Editing a nanobody against a Pseudomonas DUF1652 protein

An asparagine on a helix near the N-terminus was the landmark of this site, hydrogen bonded to the backbone of the starting nanobody's CDR3 loop. The target was a DUF1652 domain-containing protein from Pseudomonas. All structures and binding changes here were computed from predicted interfaces, and none was measured.

Target sequence: MFLSALELRNIIESSFLPKRCQCSLTPDLLMSVKVFADGQTDQVDLLATGIDAKSLTSSREINNLIAGLRTDMQQRAEMQPLHPDRQAL

Starting nanobody: QVQLVESGGGLVQAGGSLRLSCVVSGSLFELLAIGWYRQAPGKQRELVAAINLFGDTYYVDSVKGRFTISKDNAKKTVYLQMNSLKPEDTADYFCNLLKITELLNLVWGQGTQVTVSS

The predicted pose of the binder on its target:
């Protein structure tokens, strides 16, 4: 009753603009969020899977999820150098 | 259920300014990405500007530098400040959720008319 699956997906995907984002939900309310790198590429800046969307019953919980995902994306970007190789990390 | 009401349109001379308001009902306001759209006579409705929950903004090229979208969470209101208006900006203006997911059905309000005379 709080949000439909389409409404939730729209909120999540719009929160990463201008980056392209795909949010999916299974019938069991397991959520995946994929945020793509800038430009016309399939390179991924963030992939989060196995998110339990059943607990997203308030604005606060959804905001906390999105903020956490953006922090994770920023931390992953900071940990990867401009031209990473197997030895640099 | 989200309801959005537009206001602030009017007649203005070219080079002038207007500020449109979009008042949003409901408890979800701070999560919503909101877009301003416009529809000129005989044309399809087009997105003009958008703002998400973090305040990140988007503008179509034709309005960059002239239009500014903003939000006031306390008033549950999204604004479109339109400066340096041109006759080409004449249209009905609508606010709604920013539609990213193609299956989401949007329900449109009456809009607010902006007419820019030269």
């Amino acid at each position: 009753m709080f949000l439909s699956a389409l409404e939730l997906r729209n909120i999540i995907e719009s929160s990463f603009l201008p980056k392209r984002c795909q949010c999916s939900l299974t019938p069991d309310l397991l959520m995946s969020v994929k945020v793509f790198a800038d430009g016309q590429t399939d390179q991924v800046d963030l992939l989060a899977t196995g998110i339990d969307a059943k607990s997203l019953t308030s604005s606060r919980e959804i905001n906390n999820l999105i903020a956490g995902l953006r922090t994770d994306m920023q931390q992953r970007a900071e940990m990867q150098p401009l031209h990473p190789d197997r030895q640099a990390l | 259920q989200v309801q959005l009401v537009e206001s602030g349109g009017g007649l203005v001379q070219a080079g002038g300014s207007l500020r449109l308001s979009c008042v949003v009902s409901g408890s979800l306001f701070e999560l919503l990405a909101i877009g301003w759209y416009r529809q000129a006579p005989g044309k399809q409705r087009e997105l003009v500007a958008a703002i998400n929950l973090f305040g990140d903004t988007y503008y179509v090229d034709s309005v960059k530098g002239r239009f500014t979208i903003s939000k006031d969470n306390a008033k549950k209101t999204v604004y479109l400040q339109m400066n340096s208006l041109k006759p080409e900006d004449t249209a009905d203006y609508f606010c709604n959720l920013l539609k990213i997911t193609e299956l989401l059905n949007l329900v449109w309000g009456q809009g607010t008319q902006v007419t820019v005379s030269s």

Numbering runs sequentially along each chain, without an antibody scheme. That asparagine was the target's Asn10, and CDR3 lay along its helix. CDR1 reached the target's N-terminus and a second helical stretch around Ile62, while CDR2 met Ser14, Ser15, Ile66 and Arg70. Each design was made from the current lead and compared with it, beginning with the starting nanobody.

Design 1. After L32P in CDR1 and N52Y in CDR2, predicted binding was reduced. The binder's Leu32 had only grazed the target's Ile11, while Asn52 had hydrogen bonded to the target backbone at Ser14. The variant could not be placed reliably. Proline's rigid backbone or tyrosine's bulk could have been responsible, and neither edit was kept.

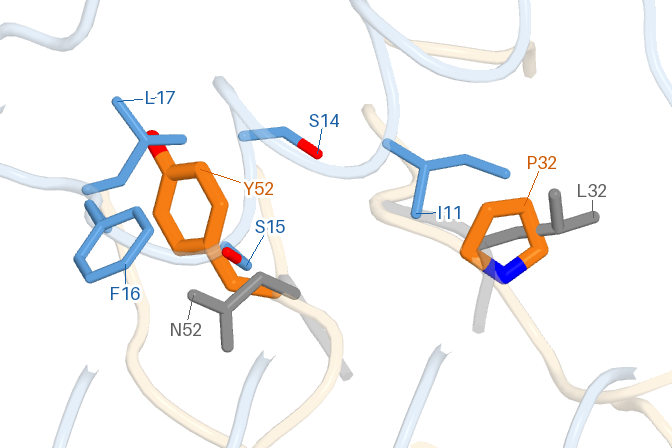
L32P and N52Y overlaid on the earlier pose near Ile11 and Ser14, with old side chains gray, new ones orange and target residues blue. Throughout, dashed lines are the polar contacts of just the one model drawn; the discussion ignores those that don't recur across predictions.

Design 2. Relative to the current lead, L31F made the predicted interaction weaker. The binder's Leu31 had nestled among the target's Ile11, Ser59, Ile62 and Asn63. Phenylalanine gave no dependable binding pose, perhaps because a rigid ring fitted that space poorly, so leucine stayed.

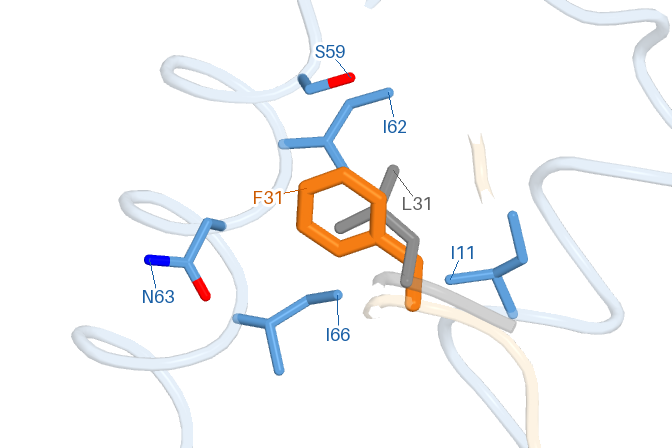
L31F beside target Ile11, Ser59, Ile62 and Asn63.

Design 3. Next came L31G, which left modelled binding about the same. Gly31 only brushed the target's Ile11, and the nanobody shifted, losing contacts that included its Asp56 salt bridge to Arg70. New contacts from binder Val2, Leu28 and Glu30 to target Glu7, Ser58 and Ser59 may have compensated. The current lead stood.

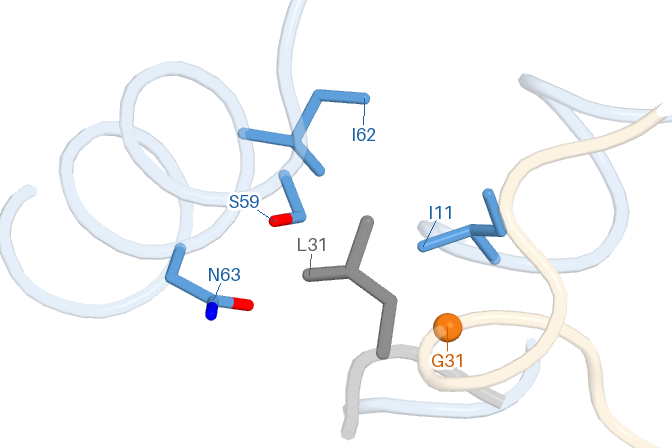
L31G with target Ile11, Ser59, Ile62 and Asn63.

Design 4. When S27T was introduced, the predicted complex was essentially no different. The binder's Ser27 had scarcely reached the target's Ser59, and threonine made no consistent contact. This CDR1 position seemed peripheral, and the edit was dropped.

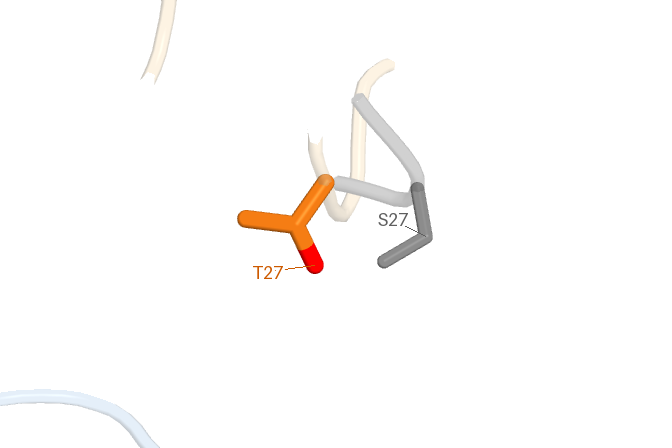
S27T, with the old binder overlaid on the new pose and no target residue close enough to draw.

Design 5. With L32I and L98G, computed binding fell, and no trustworthy pose emerged. In CDR3, Leu98 had covered the target's Leu17 and made a backbone hydrogen bond to Asn10. Glycine removed the hydrophobic side chain and may have loosened the loop, though Ile32 could also have contributed. Both edits were discarded.

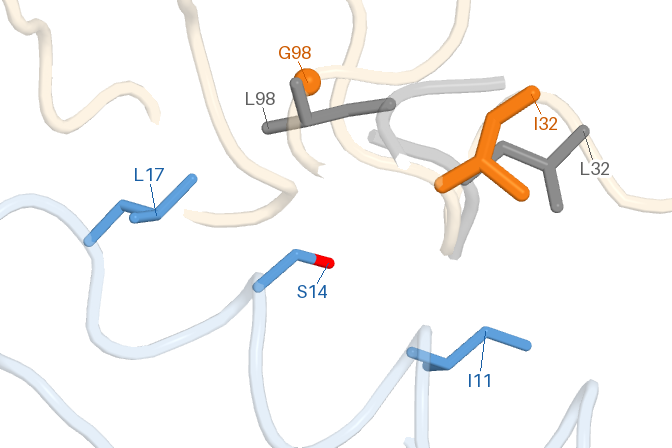
L32I and L98G near target Ile11, Ser14 and Leu17.

Design 6. F54L with T101H made the predicted interaction neither stronger nor weaker. The binder's Leu54 still met the target's Arg70 but lost Ile66, and the Asp56 salt bridge disappeared. His101 traded threonine's hydrogen bond to Glu13 for one to Arg9 and leaned against Leu6. Gains and losses may have cancelled, and neither edit was retained.

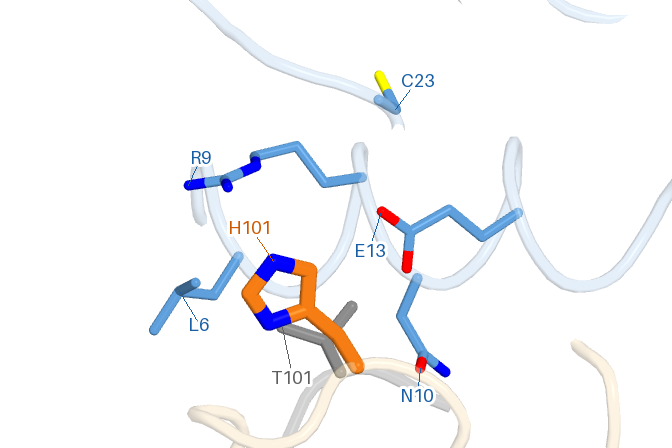
T101H among target Leu6, Arg9, Asn10 and Glu13.

Design 7. Then came I100L, which left expected binding largely alone. Like isoleucine, the binder's Leu100 made a backbone hydrogen bond to the target's Asn10 and rested against Glu13 and Ser14. It no longer reached Leu17, apparently at little cost. The current lead was unchanged.

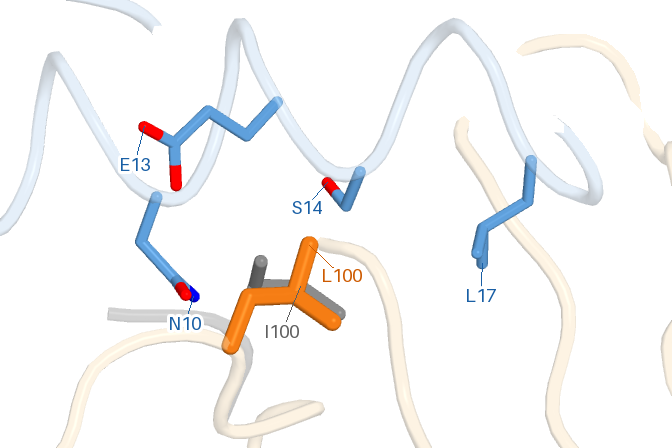
I100L with target Asn10, Glu13, Ser14 and Leu17.

Design 8. When L103G was introduced, the modelled complex was tighter. The binder's Leu103 had lain against the target's Leu6, which glycine hardly reached. However, nearby Thr101 gained contact with Arg9 and Asn10, including a hydrogen bond to the Asn10 backbone. A smaller, more flexible residue may have let CDR3 settle against the helix. This became the current lead.

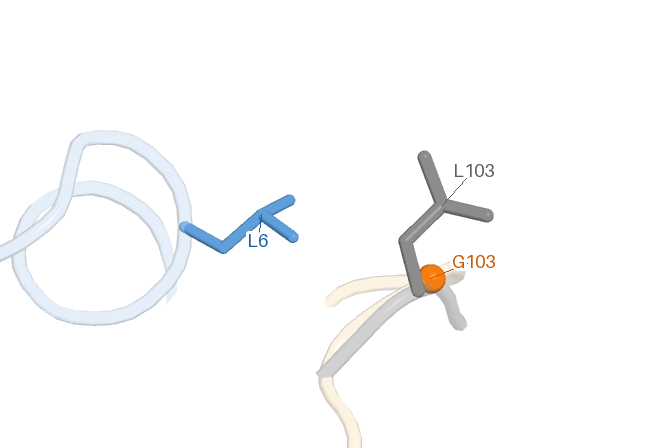
L103G beside target Leu6.

Design 9. After L31Y, predicted binding was sharply reduced. Leucine's contacts around the target's Ile11 and Ile62 gave way to no credible pose. As with phenylalanine, the ring was probably a poor fit, and a hydroxyl would be costly to bury. Leu31 remained.

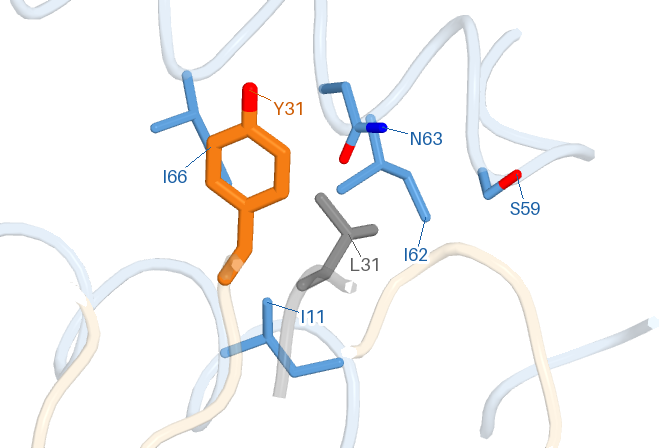
L31Y near target Ile11, Ser59, Ile62, Asn63 and Ile66.

Design 10. Against the current lead, F54M with L104T made the computed interaction weaker. The binder's Met54 touched the target's Arg70 as phenylalanine had. Leu104 had covered Leu6, Glu7 and Asn10, whereas the shorter threonine only skimmed Leu6 and Asn10. That lost coverage was a plausible cause, but the edits were not separated. Neither was kept.

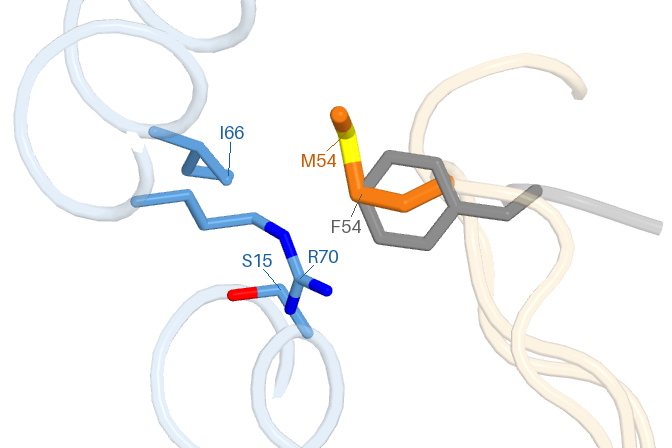
F54M beside target Ser15, Ile66 and Arg70.

Design 11. The pair L28I and T101S left predicted binding about where it was. The binder's Ile28 preserved contact with the target's Phe2 and Leu3. Ser101 lost Arg9 but still hydrogen bonded to Asn10 and Glu13, suggesting that the hydroxyl mattered more than threonine's methyl. The pair was not carried forward.

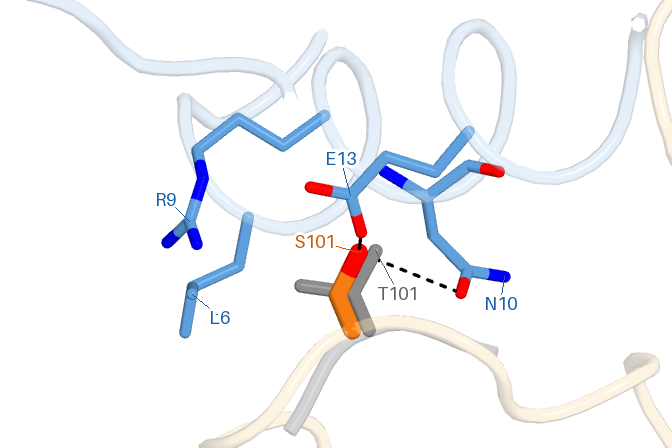
T101S with target Leu6, Arg9, Asn10 and Glu13.

Design 12. When T101L was introduced, the predicted complex was weaker. The binder's Leu101 lay against the target's Leu6, Arg9 and Asn10 and kept its backbone hydrogen bond, but its side chain could form none. Since serine and histidine had both been tolerated in paired edits, the position appeared to prefer a hydrogen bonding side chain. Threonine stayed.

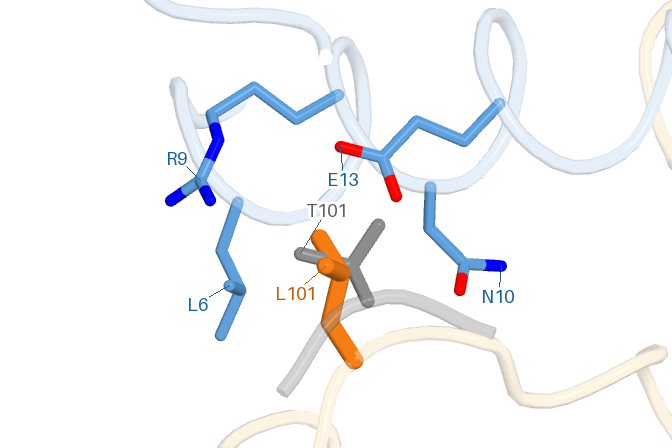
T101L with target Leu6, Arg9, Asn10 and Glu13.

Design 13. With L28I and L32R, modelled binding improved. The binder's Ile28 held the target's Leu3 but lost Phe2. Where Leu32 had just grazed Ile11, the long, positively charged Arg32 formed a salt bridge with Glu7. That was an appealing explanation, although neither edit was tried alone. Both entered the current lead.

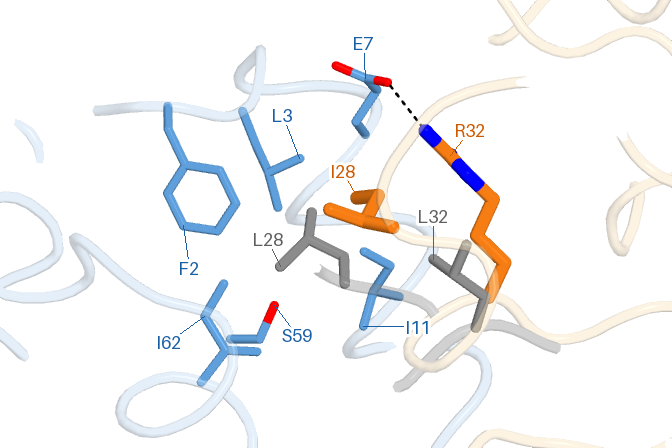
L28I and L32R near target Phe2, Leu3, Glu7 and Ile11.

Design 14. Relative to that lead, F54Y with I100N made the predicted interaction stronger. The binder's Tyr54 kept the ring against the target's Ile66 and Arg70 and added a hydrogen bond to the Ala67 backbone. Asn100 replaced isoleucine's nonpolar contacts with hydrogen bonds to Asn10 and Ser14. Either could have helped by satisfying polar groups on the target, and both were carried forward.

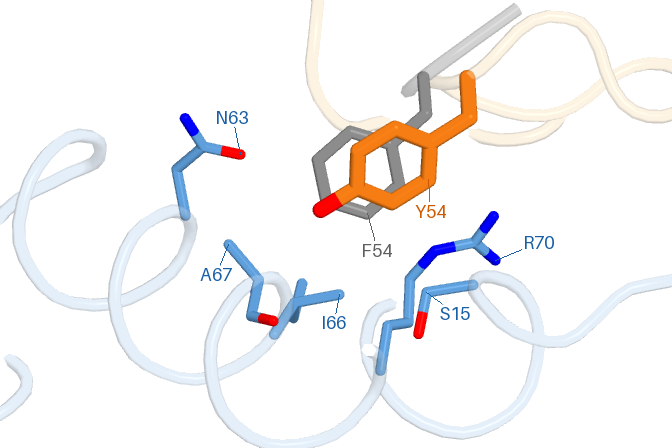
F54Y among target Asn63, Ile66, Ala67 and Arg70.

Design 15. Next was R32P, which greatly worsened computed binding. The binder's Arg32 had paired with the target's Glu7 and touched Ile11, while proline yielded no reliable pose. Leucine had managed without the salt bridge, so proline probably also distorted CDR1, as it may have in design 1. Arginine was retained.

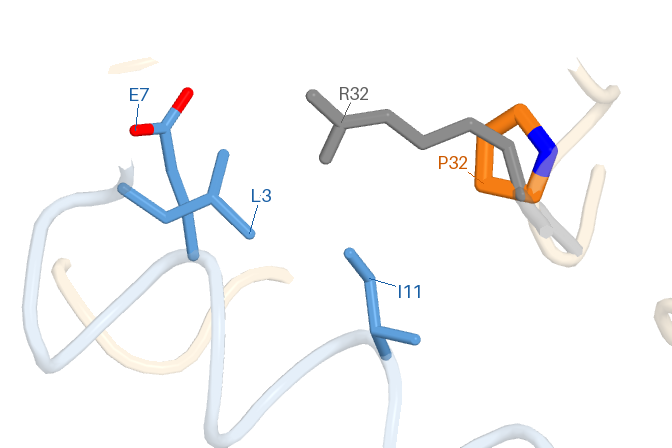
R32P overlaid on the earlier pose near target Leu3, Glu7 and Ile11.

Design 16. When L53G was introduced, the predicted complex was tighter. The binder's Leu53 had rested on the target's Ser15, and glycine made no lasting contact. Instead, Tyr54 took up Ser15 and Ile28 reached Ser59, while Asn52 lost a hydrogen bond to the Ser15 backbone. Removing bulk may have let the neighboring tyrosine seat better. This became the current lead.

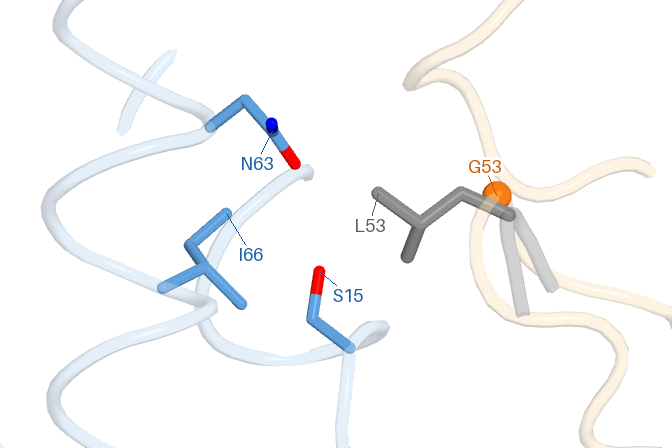
L53G near target Ser15, Asn63 and Ile66.

Design 17. After L31R and Y54L, expected binding dropped steeply, and the nanobody adopted a different pose. Its Arg31 met the target's Thr71 instead of Ser59, Ile62 and Asn63. Leu54 landed by Asp72 and Arg76, away from tyrosine's seat on Ile66 and Arg70 and its hydrogen bond to Asn63. A charge in leucine's niche, the missing ring, or both could have dislodged it. Both edits were dropped.

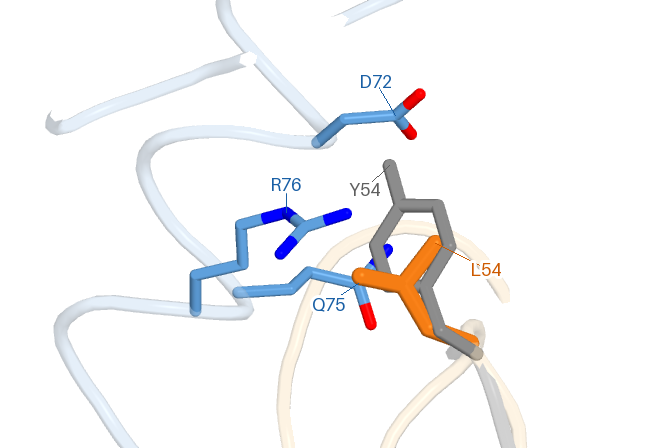
Y54L, with the old binder overlaid on the new pose, near target Asp72, Gln75 and Arg76.

Design 18. Compared with the current lead, L31H made the predicted interaction far weaker. The binder's Leu31 had sat against the target's Ser59, Ile62 and Asn63, but histidine gave no convincing pose. Like phenylalanine and tyrosine, it brought a rigid ring to a space that apparently could not accept one. It was not kept.

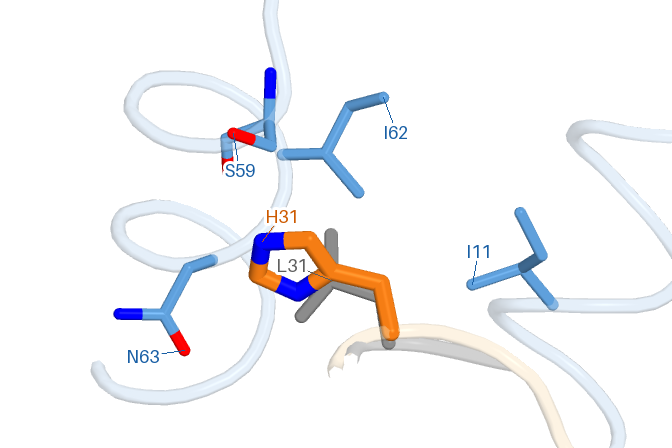
L31H overlaid on the earlier pose near target Ile11, Ser59, Ile62 and Asn63.

The best overall was design 16, carrying L28I, L32R, L53G, F54Y, I100N and L103G. Its interface was modelled with confidence, and its predicted binding was far better than the starting nanobody's.

Final nanobody: QVQLVESGGGLVQAGGSLRLSCVVSGSIFELRAIGWYRQAPGKQRELVAAINGYGDTYYVDSVKGRFTISKDNAKKTVYLQMNSLKPEDTADYFCNLLKNTEGLNLVWGQGTQVTVSS

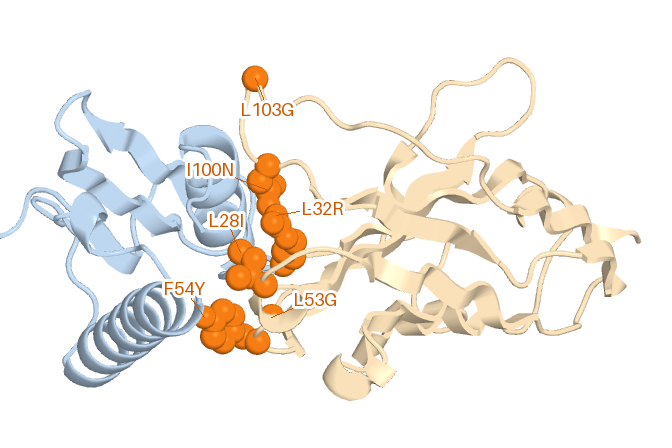
The final complex, with the target pale blue, the binder pale orange and side chains that differ from the start shown as orange spheres.

For this target, the predictions favored a polar CDR3 along the Asn10 helix. The binder's Thr101 hydrogen bonded to the target's Asn10 and Glu13, and Asn100 to Ser14 and the Glu13 backbone, flanked by hydrophobic Leu98 over Leu17 and Leu104 over Asn10. In CDR1, they favored an aliphatic residue at 28 against Leu3, leucine at 31 against Ile62, and arginine at 32 opposite Glu7. In CDR2, Asn52 bonded to the Ser14 backbone, Tyr54 covered Ile66 and Arg70, and Asp56 paired with Arg70. The support for Ile28, Arg32, Tyr54 and Asn100 as improvements came from paired edits, whereas glycine at 53 and at 103 each helped alone, probably by making room for neighbors.

The predictions argued against rings at binder position 31, proline at 32 and leucine in place of the polar residue at 101. Less certainly, because other edits came with them, they also discouraged arginine at 31, tyrosine at 52 and trimming Leu98 or Leu104.